The target is the immunity protein Imm1 from Sphingomonas.

Target sequence: MTGRSLEDCLQAIGQAIADVIDGDPDGAFLYAEVEPDMVYEALFLDRNGSVEYIDTSDVLSKALFDAWSASEPGKVWSTLSYAIVGSAFDASFQYPDEISDDEGPEDRRRRVLKARYGDKPIKYPPPPSDAMEV

Starting nanobody, numbered sequentially along the chain: QVQLVESGGGLVQAEGSLRLSCLVSGDVSRIYALGWYRQAPGKQREFVARINQFGSTSYADSVRGRFTISKDNSKKTLYLQMGSLQPEDTAVYYCRLFSIWDYWGQGTQVTVSS

Predicted complex (target, then binder):
């Protein structure tokens, strides 16, 4: 955990994204929030004129926590926006003073997605056909 | 069609104990965290405790050392063990599930008499 550079952790995030995507990961976008007691992530792929939600993995969640843990004291981020562009990535962070306590990660995600995709519809998996499992 | 159903609330004397349960029903893709929140009359809803998918926990300062959050994945149930209860703990307690969508239970009343 300690001792890994942030750059190494960001590359591990990219690999974890590629591992859950069938085919070329170009156009993938990850929105994440990390706190000691929550690793929230939502992954999207913009391909063939549409945007699709992609289920993630525990490997990705751990990579996010590792990247968060690699932050220097006083520079600990709250959110990560991570885009795969070709064979590279763009990462941007928001810090605690840029985040409102009055909303949850779903609301913040919606604003980030609106800014990135505008009115382009996002395809989510259909709800389960039977919700009787406990 | 995800539902959260709290149970275990009731009336208890000060210094007493209660255990709250929250049953998660329906299919949920990934659960990033489960938590307990509470709302006393005339007050804003406040955080009590949260546990993430890896078992890491956090507590509000007002309950640290007295309350314990836990979960049983096989029973799809979240628990809050509340000890050393005080009248100030009187509130409706809500279960919250963090996934790609944000889910809340309907709440269970806890009343601590002096």
């Amino acid at each position: 955990m300690t001792g890994r550079s942030l750059e190494d952790c960001l590359q591990a995030i990219g690999q974890a994204i590629a591992d859950v995507i069938d085919g070329d990961p170009d156009g993938a976008f990850l929105y994440a929030e990390v706190e000691p007691d929550m690793v929230y992530e939502a992954l999207f792929l913009d391909r063939n004129g549409s945007v699709e939600y992609i289920d993630t993995s525990d490997v990705l969640s751990k990579a996010l926590f590792d990247a968060w843990s690699a932050s220097e004291p006083g520079k600990v981020w709250s959110t990560l926006s991570y885009a795969i562009v070709g064979s590279a990535f763009d990462a941007s962070f928001q810090y605690p003073d840029e985040i409102s306590d009055d909303e949850g990660p779903e609301d913040r995600r919606r604003r980030v997605l609106k800014a990135r995709y505008g009115d382009k519809p996002i395809k989510y998996p259909p709800p389960p056909s039977d919700a009787m499992e406990v | 069609q995800v539902q959260l159903v709290e149970s275990g609330g009731g009336l208890v004397q000060a210094e007493g104990s209660l255990r709250l349960s929250c049953l998660v029903s329906g299919d949920v893709s990934r659960i990033y965290a489960l938590g307990w929140y509470r709302q006393a009359p005339g007050k804003q809803r406040e955080f009590v405790a949260r546990i993430n998918q890896f078992g890491s926990t956090s507590y509000a300062d007002s309950v640290r050392g007295r309350f314990t959050i836990s979960k049983d994945n096989s029973k799809k149930t979240l628990y809050l063990q509340m000890g050393s209860l005080q009248p100030e703990d009187t509130a409706v307690y809500y279960c919250r599930l963090f996934s790609i969508w944000d889910y809340w239970g309907q709440g269970t009343q806890v009343t601590v008499s002096s």

All structures and outcomes here are computed, not measured.

Would p.Ser29Tyr + p.Asn52Ser in the binder help or hurt predicted binding? Help, so this variant replaces the starting design as the baseline. In CDR1, Ser29 only grazes target Tyr53 and Asp55, whereas Tyr29 packs against them and Pro127 and hydrogen-bonds to the Pro125 backbone. In CDR2, Ser52 rests on target Asp37, as Asn52 does. The ring's reach probably explains the gain, though neither substitution is tested alone.

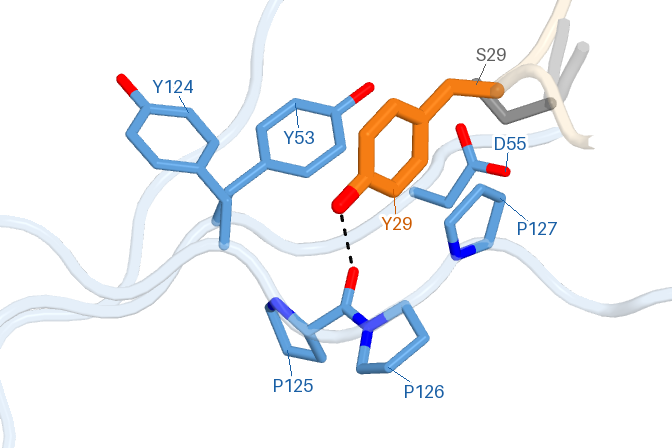
Binder p.Ser29Tyr, old side chain gray and new orange, with target Tyr53, Asp55 and Pro125 in blue. Only one of the repeated predictions is pictured each time, with dashes for its possible hydrogen bonds; the text goes by what most predictions agree on, which may be fewer bonds.

Is p.Tyr29Lys + p.Ser58Arg expected to keep, gain or lose binding? Likely to lose a great deal. Lys29 merely brushes target Asp55, giving up the ring's packing and hydrogen bond. In CDR2, Arg58 replaces serine's hydrogen bond to target Asp37 with salt bridges to Glu35 and Asp37, apparently too little compensation.

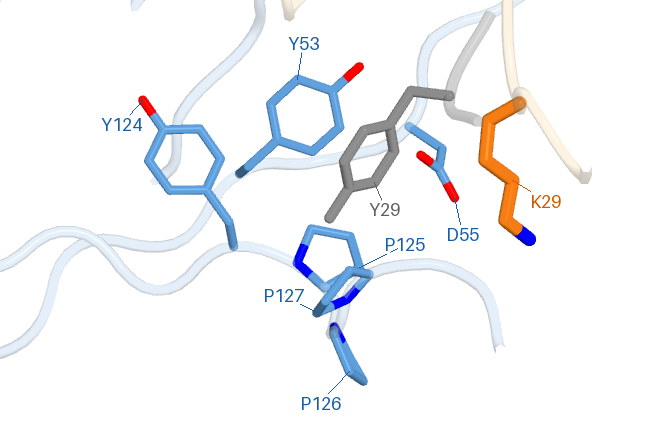
Binder p.Tyr29Lys with target Tyr53, Asp55 and Pro127.

Is p.Ala33Ser + p.Phe54Val a stronger predicted binder than the baseline? No, far weaker, with no reliable pose. In the baseline, CDR1's Ala33 lies against target Met38, and CDR2's Phe54 against target Asp58 and Ser61. Added polarity or lost ring surface could be responsible.

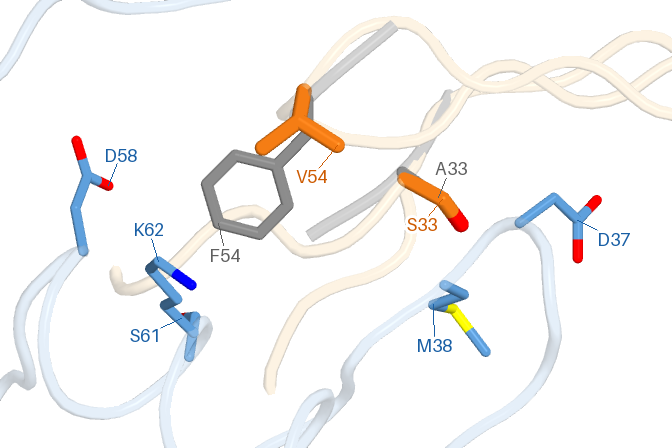
Binder p.Ala33Ser + p.Phe54Val, laid onto the earlier pose, with target Met38, Asp58 and Ser61.

Would p.Val28Ile + p.Tyr29Ser help or hurt the modelled interaction? Hurt. Ile28 loses valine's faint contact with target Pro127 and Ala131, and Ser29 again only skims target Tyr53 and Asp55. Neighbouring binder Arg30 also loses packing, suggesting that the tyrosine helps seat CDR1.

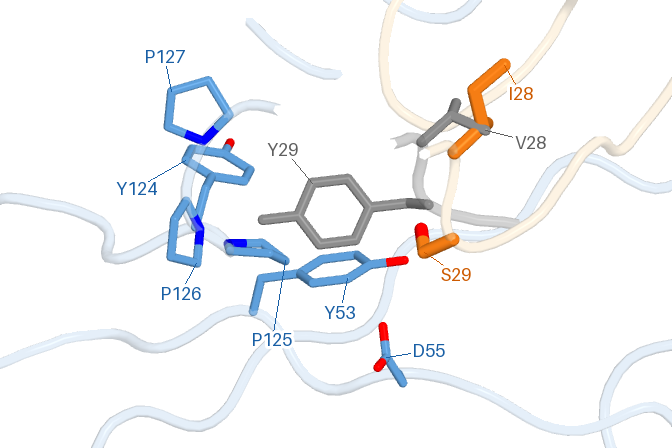
Binder p.Val28Ile + p.Tyr29Ser with target Tyr53, Asp55 and Pro127.

Should we expect p.Phe54Asn + p.Asp102Asn to keep, gain or lose binding? A heavy loss is likely, and the placement is uncertain. The Phe54 ring is gone again. CDR3's Asp102 makes a backbone hydrogen bond to target Glu106 despite their like charges, and any benefit from neutralizing it fails to rescue the pair.

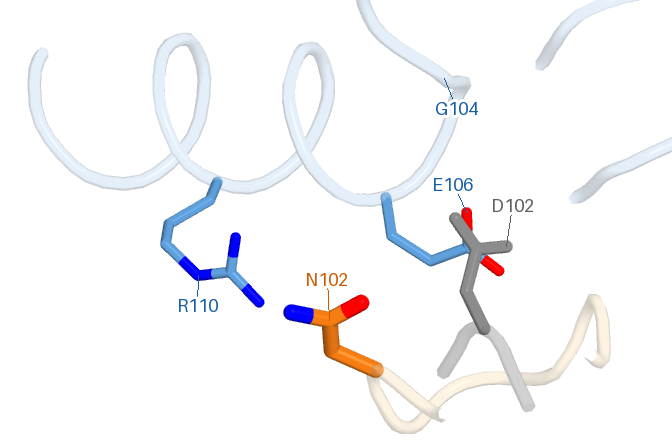
Binder p.Asp102Asn with target Glu106 and Arg110.

Is p.Tyr32Leu + p.Phe54His predicted to bind more strongly? No, much more weakly, and no dependable pose emerges. In the baseline, CDR1's Tyr32 covers the target strand at Val39, Tyr40 and Glu41 and hydrogen-bonds to Thr56 and the Glu41 backbone. Leucine lacks its flat face, and histidine is more polar than Phe54; either could matter.

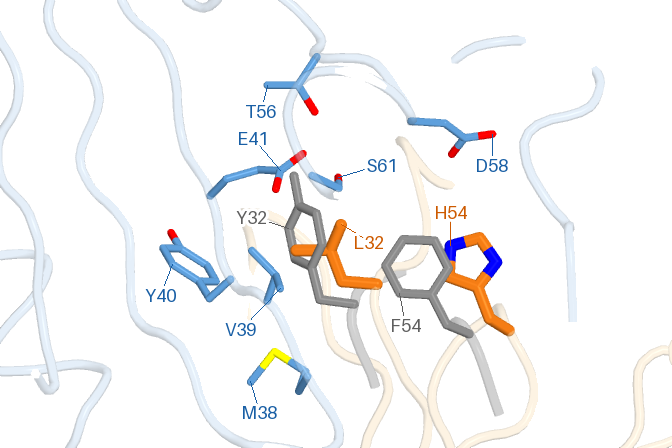
Binder p.Tyr32Leu + p.Phe54His with target Val39, Tyr40, Glu41 and Ser61.

Would p.Gly26Arg + p.Arg30Trp help or hurt predicted binding? Hurt badly, leaving no trustworthy pose. Gly26 hardly meets target Met132, but Arg30 forms salt bridges with target Glu41 and Asp58 and hydrogen bonds with Thr56 and Ser61. Tryptophan cannot supply that charge, a plausible cause.

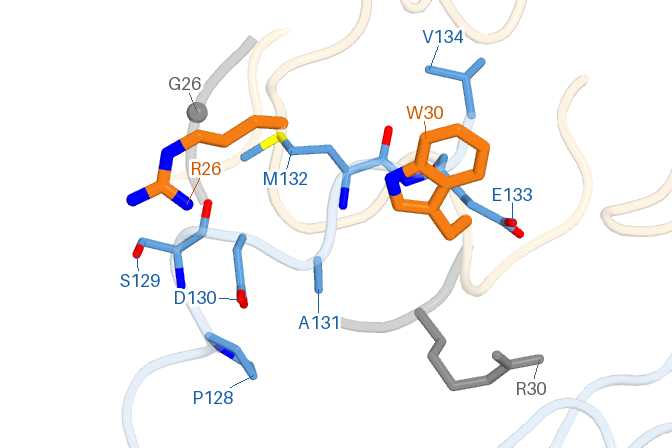
Binder p.Gly26Arg + p.Arg30Trp, laid onto the earlier pose, with target Pro128 through Val134.

Is p.Ser56Lys + p.Ile100Phe expected to keep, gain or lose binding? Likely to lose much of it. In CDR2, Lys56 packs on target Asp37, which serine only grazes. In CDR3, Phe100 retains isoleucine's packing on target Tyr53, Arg109 and Tyr124 but loses Ala42 and the backbone hydrogen bond to Tyr40. The ring may fit this site poorly.

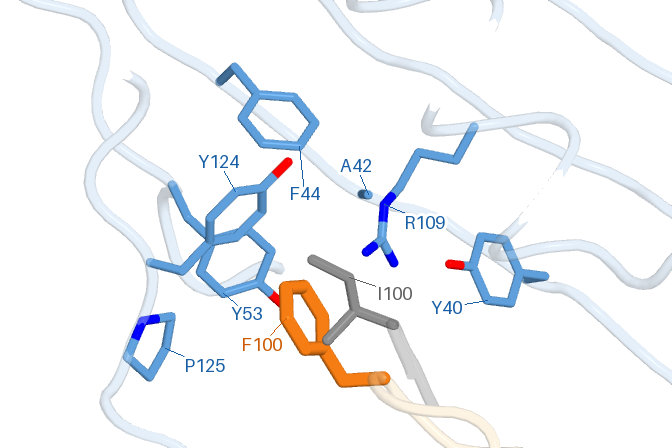
Binder p.Ile100Phe with target Tyr40, Ala42, Tyr53 and Tyr124.

Is p.Tyr32Trp + p.Ile100Val a stronger modelled binder? No, far weaker. Trp32 still covers the target strand, without tyrosine's hydrogen bonds, while Val100 keeps only target Tyr53. The pose shifts, and binder Tyr29 loses its hold on target Tyr53 and Pro127. Tryptophan may be too large, or valine too short.

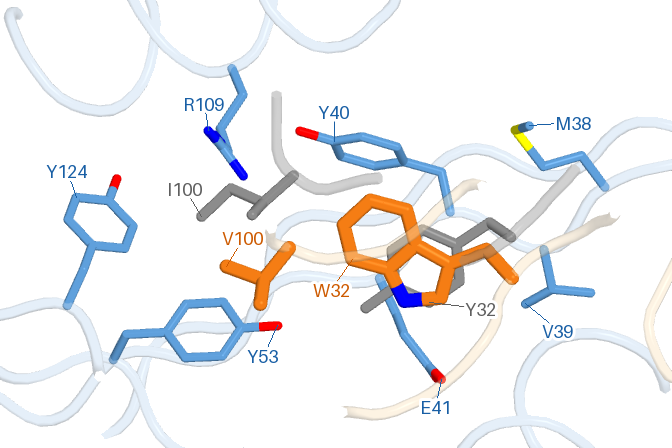
Binder p.Tyr32Trp + p.Ile100Val with target Tyr40, Glu41, Tyr53 and Tyr124.

Would p.Tyr29Ser + p.Tyr32Lys help or hurt the computed interaction? Hurt greatly. Ser29 makes no lasting contact. Lys32 packs on target Met38 and Tyr40 and forms a salt bridge with Glu41, but binder Arg30 loses its own bridge there, so the new charge may simply compete.

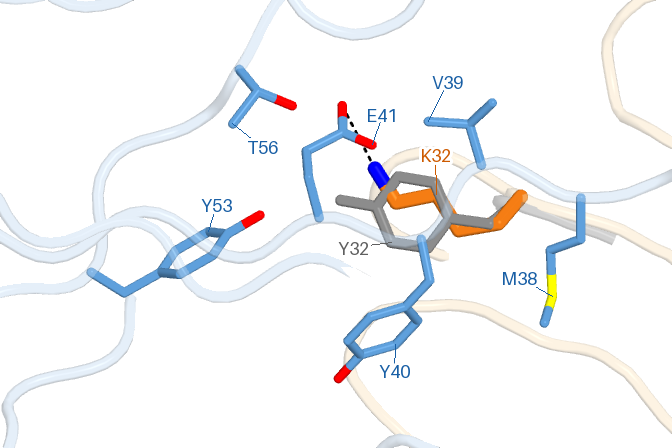
Binder p.Tyr32Lys with target Met38, Tyr40 and Glu41.

What is expected of p.Arg30Leu + p.Asp102Lys: binding kept, gained or lost? Lost, by a wide margin. Leu30 has none of arginine's polar network and scarcely reaches target Asp58. Lys102 packs on target Glu106 and Glu133 but sits near the like-charged Arg110. The pose moves, and binder Tyr29 loses key contacts.

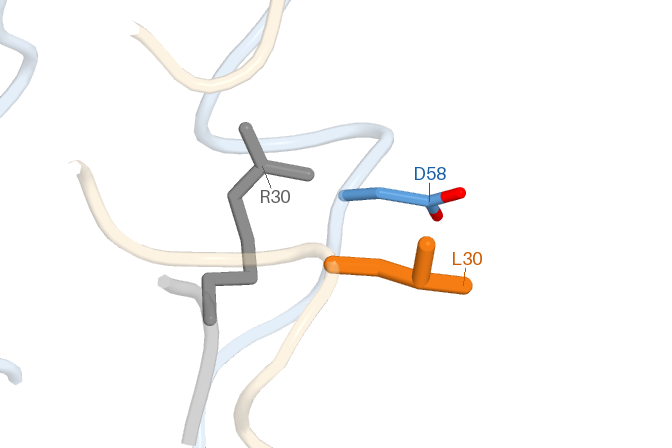
Binder p.Arg30Leu, with the old binder laid onto the new pose, beside target Asp58.

Is p.Ser56Arg + p.Phe98Leu a stronger predicted binder? Yes, and it becomes the baseline. Reaching further than serine, Arg56 hydrogen-bonds to the target's Pro36 backbone and packs on Asp37 and Phe65. In CDR3, Leu98 keeps phenylalanine's contact with target Met38 and adds Tyr40 and Pro105, perhaps because a flexible side chain nestles better. Either could account for the gain.

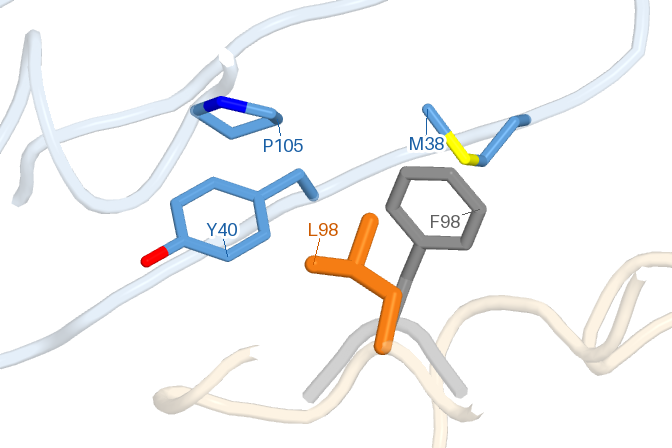
Binder p.Phe98Leu with target Met38, Tyr40 and Pro105.

Would p.Tyr32Phe + p.Asp102Glu help or hurt predicted binding? Help, and both substitutions join the baseline. Phe32 preserves the packing on target Val39, Tyr40 and Glu41 without tyrosine's hydrogen bonds, suggesting that the ring matters more than the hydroxyl. Glu102 keeps the backbone hydrogen bond to target Glu106. Binder Asp27 and Arg30 gain contacts, but the improvement has no clear explanation.

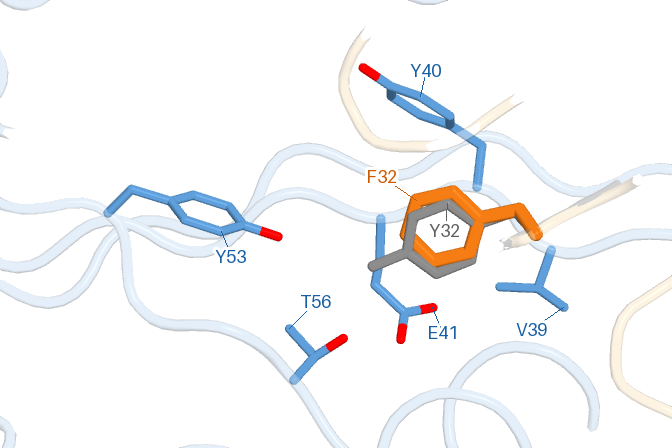
Binder p.Tyr32Phe with target Val39, Tyr40, Glu41 and Thr56.

Is p.Arg56Lys + p.Trp101Phe expected to keep, gain or lose binding? Likely to keep it, so the baseline stands. Lys56 retains target Asp37 but lets go of Pro36 and Phe65. In CDR3, Phe101 packs on target Glu106 and Tyr124 as tryptophan does, so a smaller ring seems sufficient.

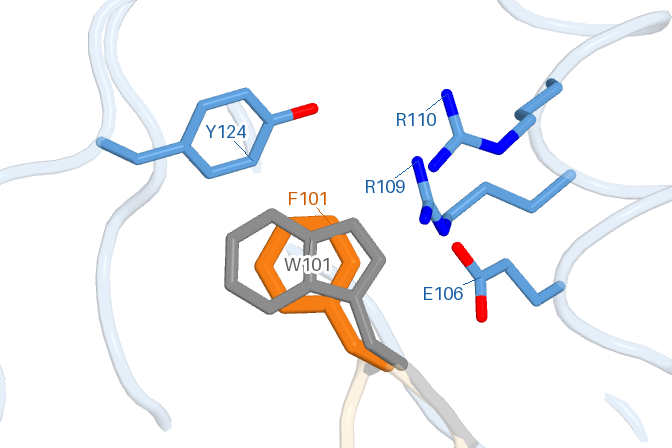
Binder p.Trp101Phe with target Glu106 and Tyr124.

Is p.Leu34Ile + p.Ile100Leu predicted to be stronger? No, about equivalent, and it is not adopted. In CDR1, Ile34 loosens leucine's contact with target Val134. Leu100 preserves the backbone hydrogen bonds to target Tyr40 and Arg109 and trades packing on Ala42 for Arg109. Matching isoleucine's size may be what counts.

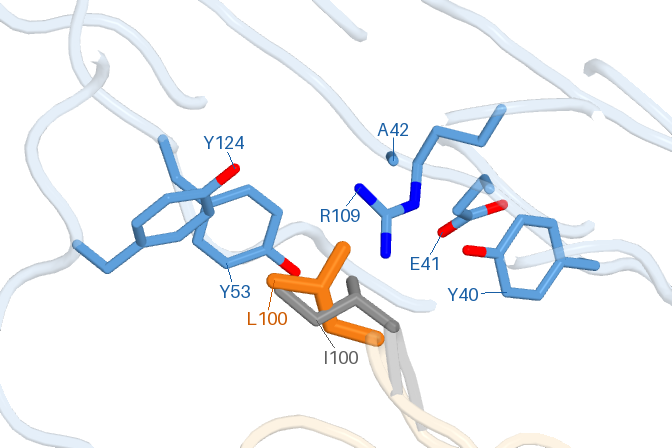
Binder p.Ile100Leu with target Tyr40, Ala42, Arg109 and Tyr124.

Would p.Asp27Thr + p.Tyr29Met help or hurt the modelled interaction? Hurt. Thr27 keeps target Pro128 but drops Pro127 and Ser129. Met29 packs on target Tyr53 and Pro125, yet loses Asp55, Pro127 and the hydrogen bond. Hydrophobic bulk seems only a partial substitute for tyrosine.

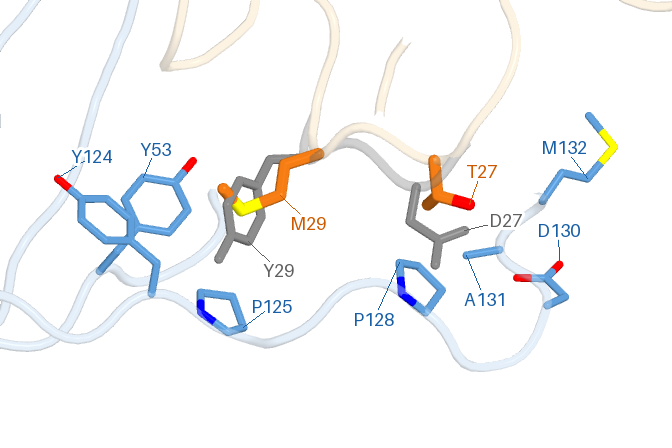
Binder p.Asp27Thr + p.Tyr29Met with target Tyr53, Pro125 and Pro128.

Should we expect p.Phe54Tyr + p.Ser99Thr to keep, gain or lose binding? A large loss is likely. Tyr54 leaves target Ser61 and only brushes Asp37, and binder Arg56 loses target Phe65. Position 99 in CDR3 stays marginal with either residue. The added hydroxyl at 54 may unsettle CDR2.

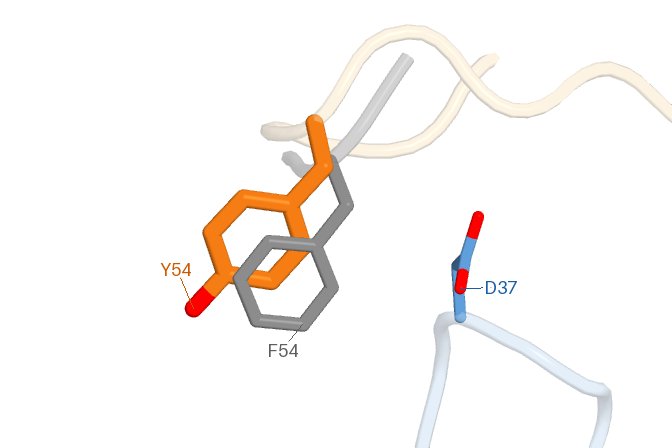
Binder p.Phe54Tyr, with the old binder laid onto the new pose, beside target Asp37.

Is p.Gly26Trp + p.Ser52His a stronger predicted binder? No, far weaker. Trp26 finds no stable contact, whereas glycine grazes target Ala131. His52 packs on target Asp37 and Met38, moving serine's hydrogen bond from the Asp37 backbone to that of Val39. CDR1 loses some packing, but the contacts do not explain so large a drop.

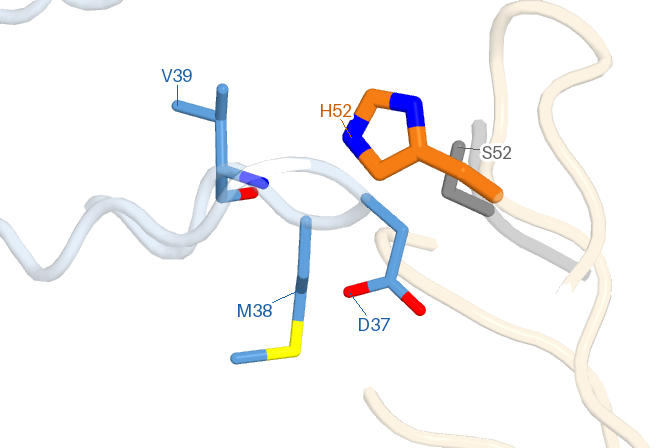
Binder p.Ser52His with target Asp37, Met38 and Val39.

The best design overall carries p.Ser29Tyr + p.Tyr32Phe + p.Asn52Ser + p.Ser56Arg + p.Phe98Leu + p.Asp102Glu. It is predicted to bind far better than the starting nanobody, with a confidently modelled interface.

Final sequence: QVQLVESGGGLVQAEGSLRLSCLVSGDVYRIFALGWYRQAPGKQREFVARISQFGRTSYADSVRGRFTISKDNSKKTLYLQMGSLQPEDTAVYYCRLLSIWEYWGQGTQVTVSS

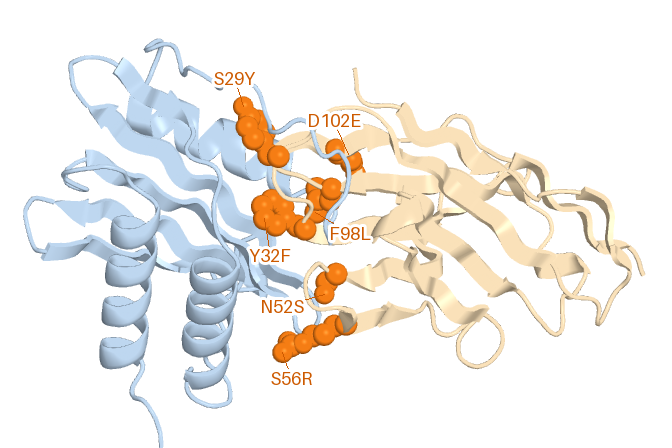
The final complex, target pale blue and binder pale orange, with side chains that differ from the start as orange spheres.

Because substitutions come in pairs, each position's preference is an inference. In the binder's CDR1, the predictions favor Tyr29 against target Tyr53 and the proline-rich loop, Arg30 between target Glu41 and Asp58, and Phe32 over the strand at Val39 to Glu41. In CDR2, they favor a small residue at 52, phenylalanine at 54, and arginine or lysine at 56 beside target Asp37. In CDR3, they favor leucine at 98, isoleucine or leucine at 100, an aromatic ring at 101 and glutamate at 102.

The predictions argue against replacing binder Tyr29, Arg30 or Phe54, putting bulk in place of Gly26, or changing side-chain size much at 32 or 100. Although the target surface is acidic, added positive charge at binder positions 29, 32, 58 or 102 appears only in variants predicted to bind far worse, so shape seems to matter at least as much as an extra salt bridge.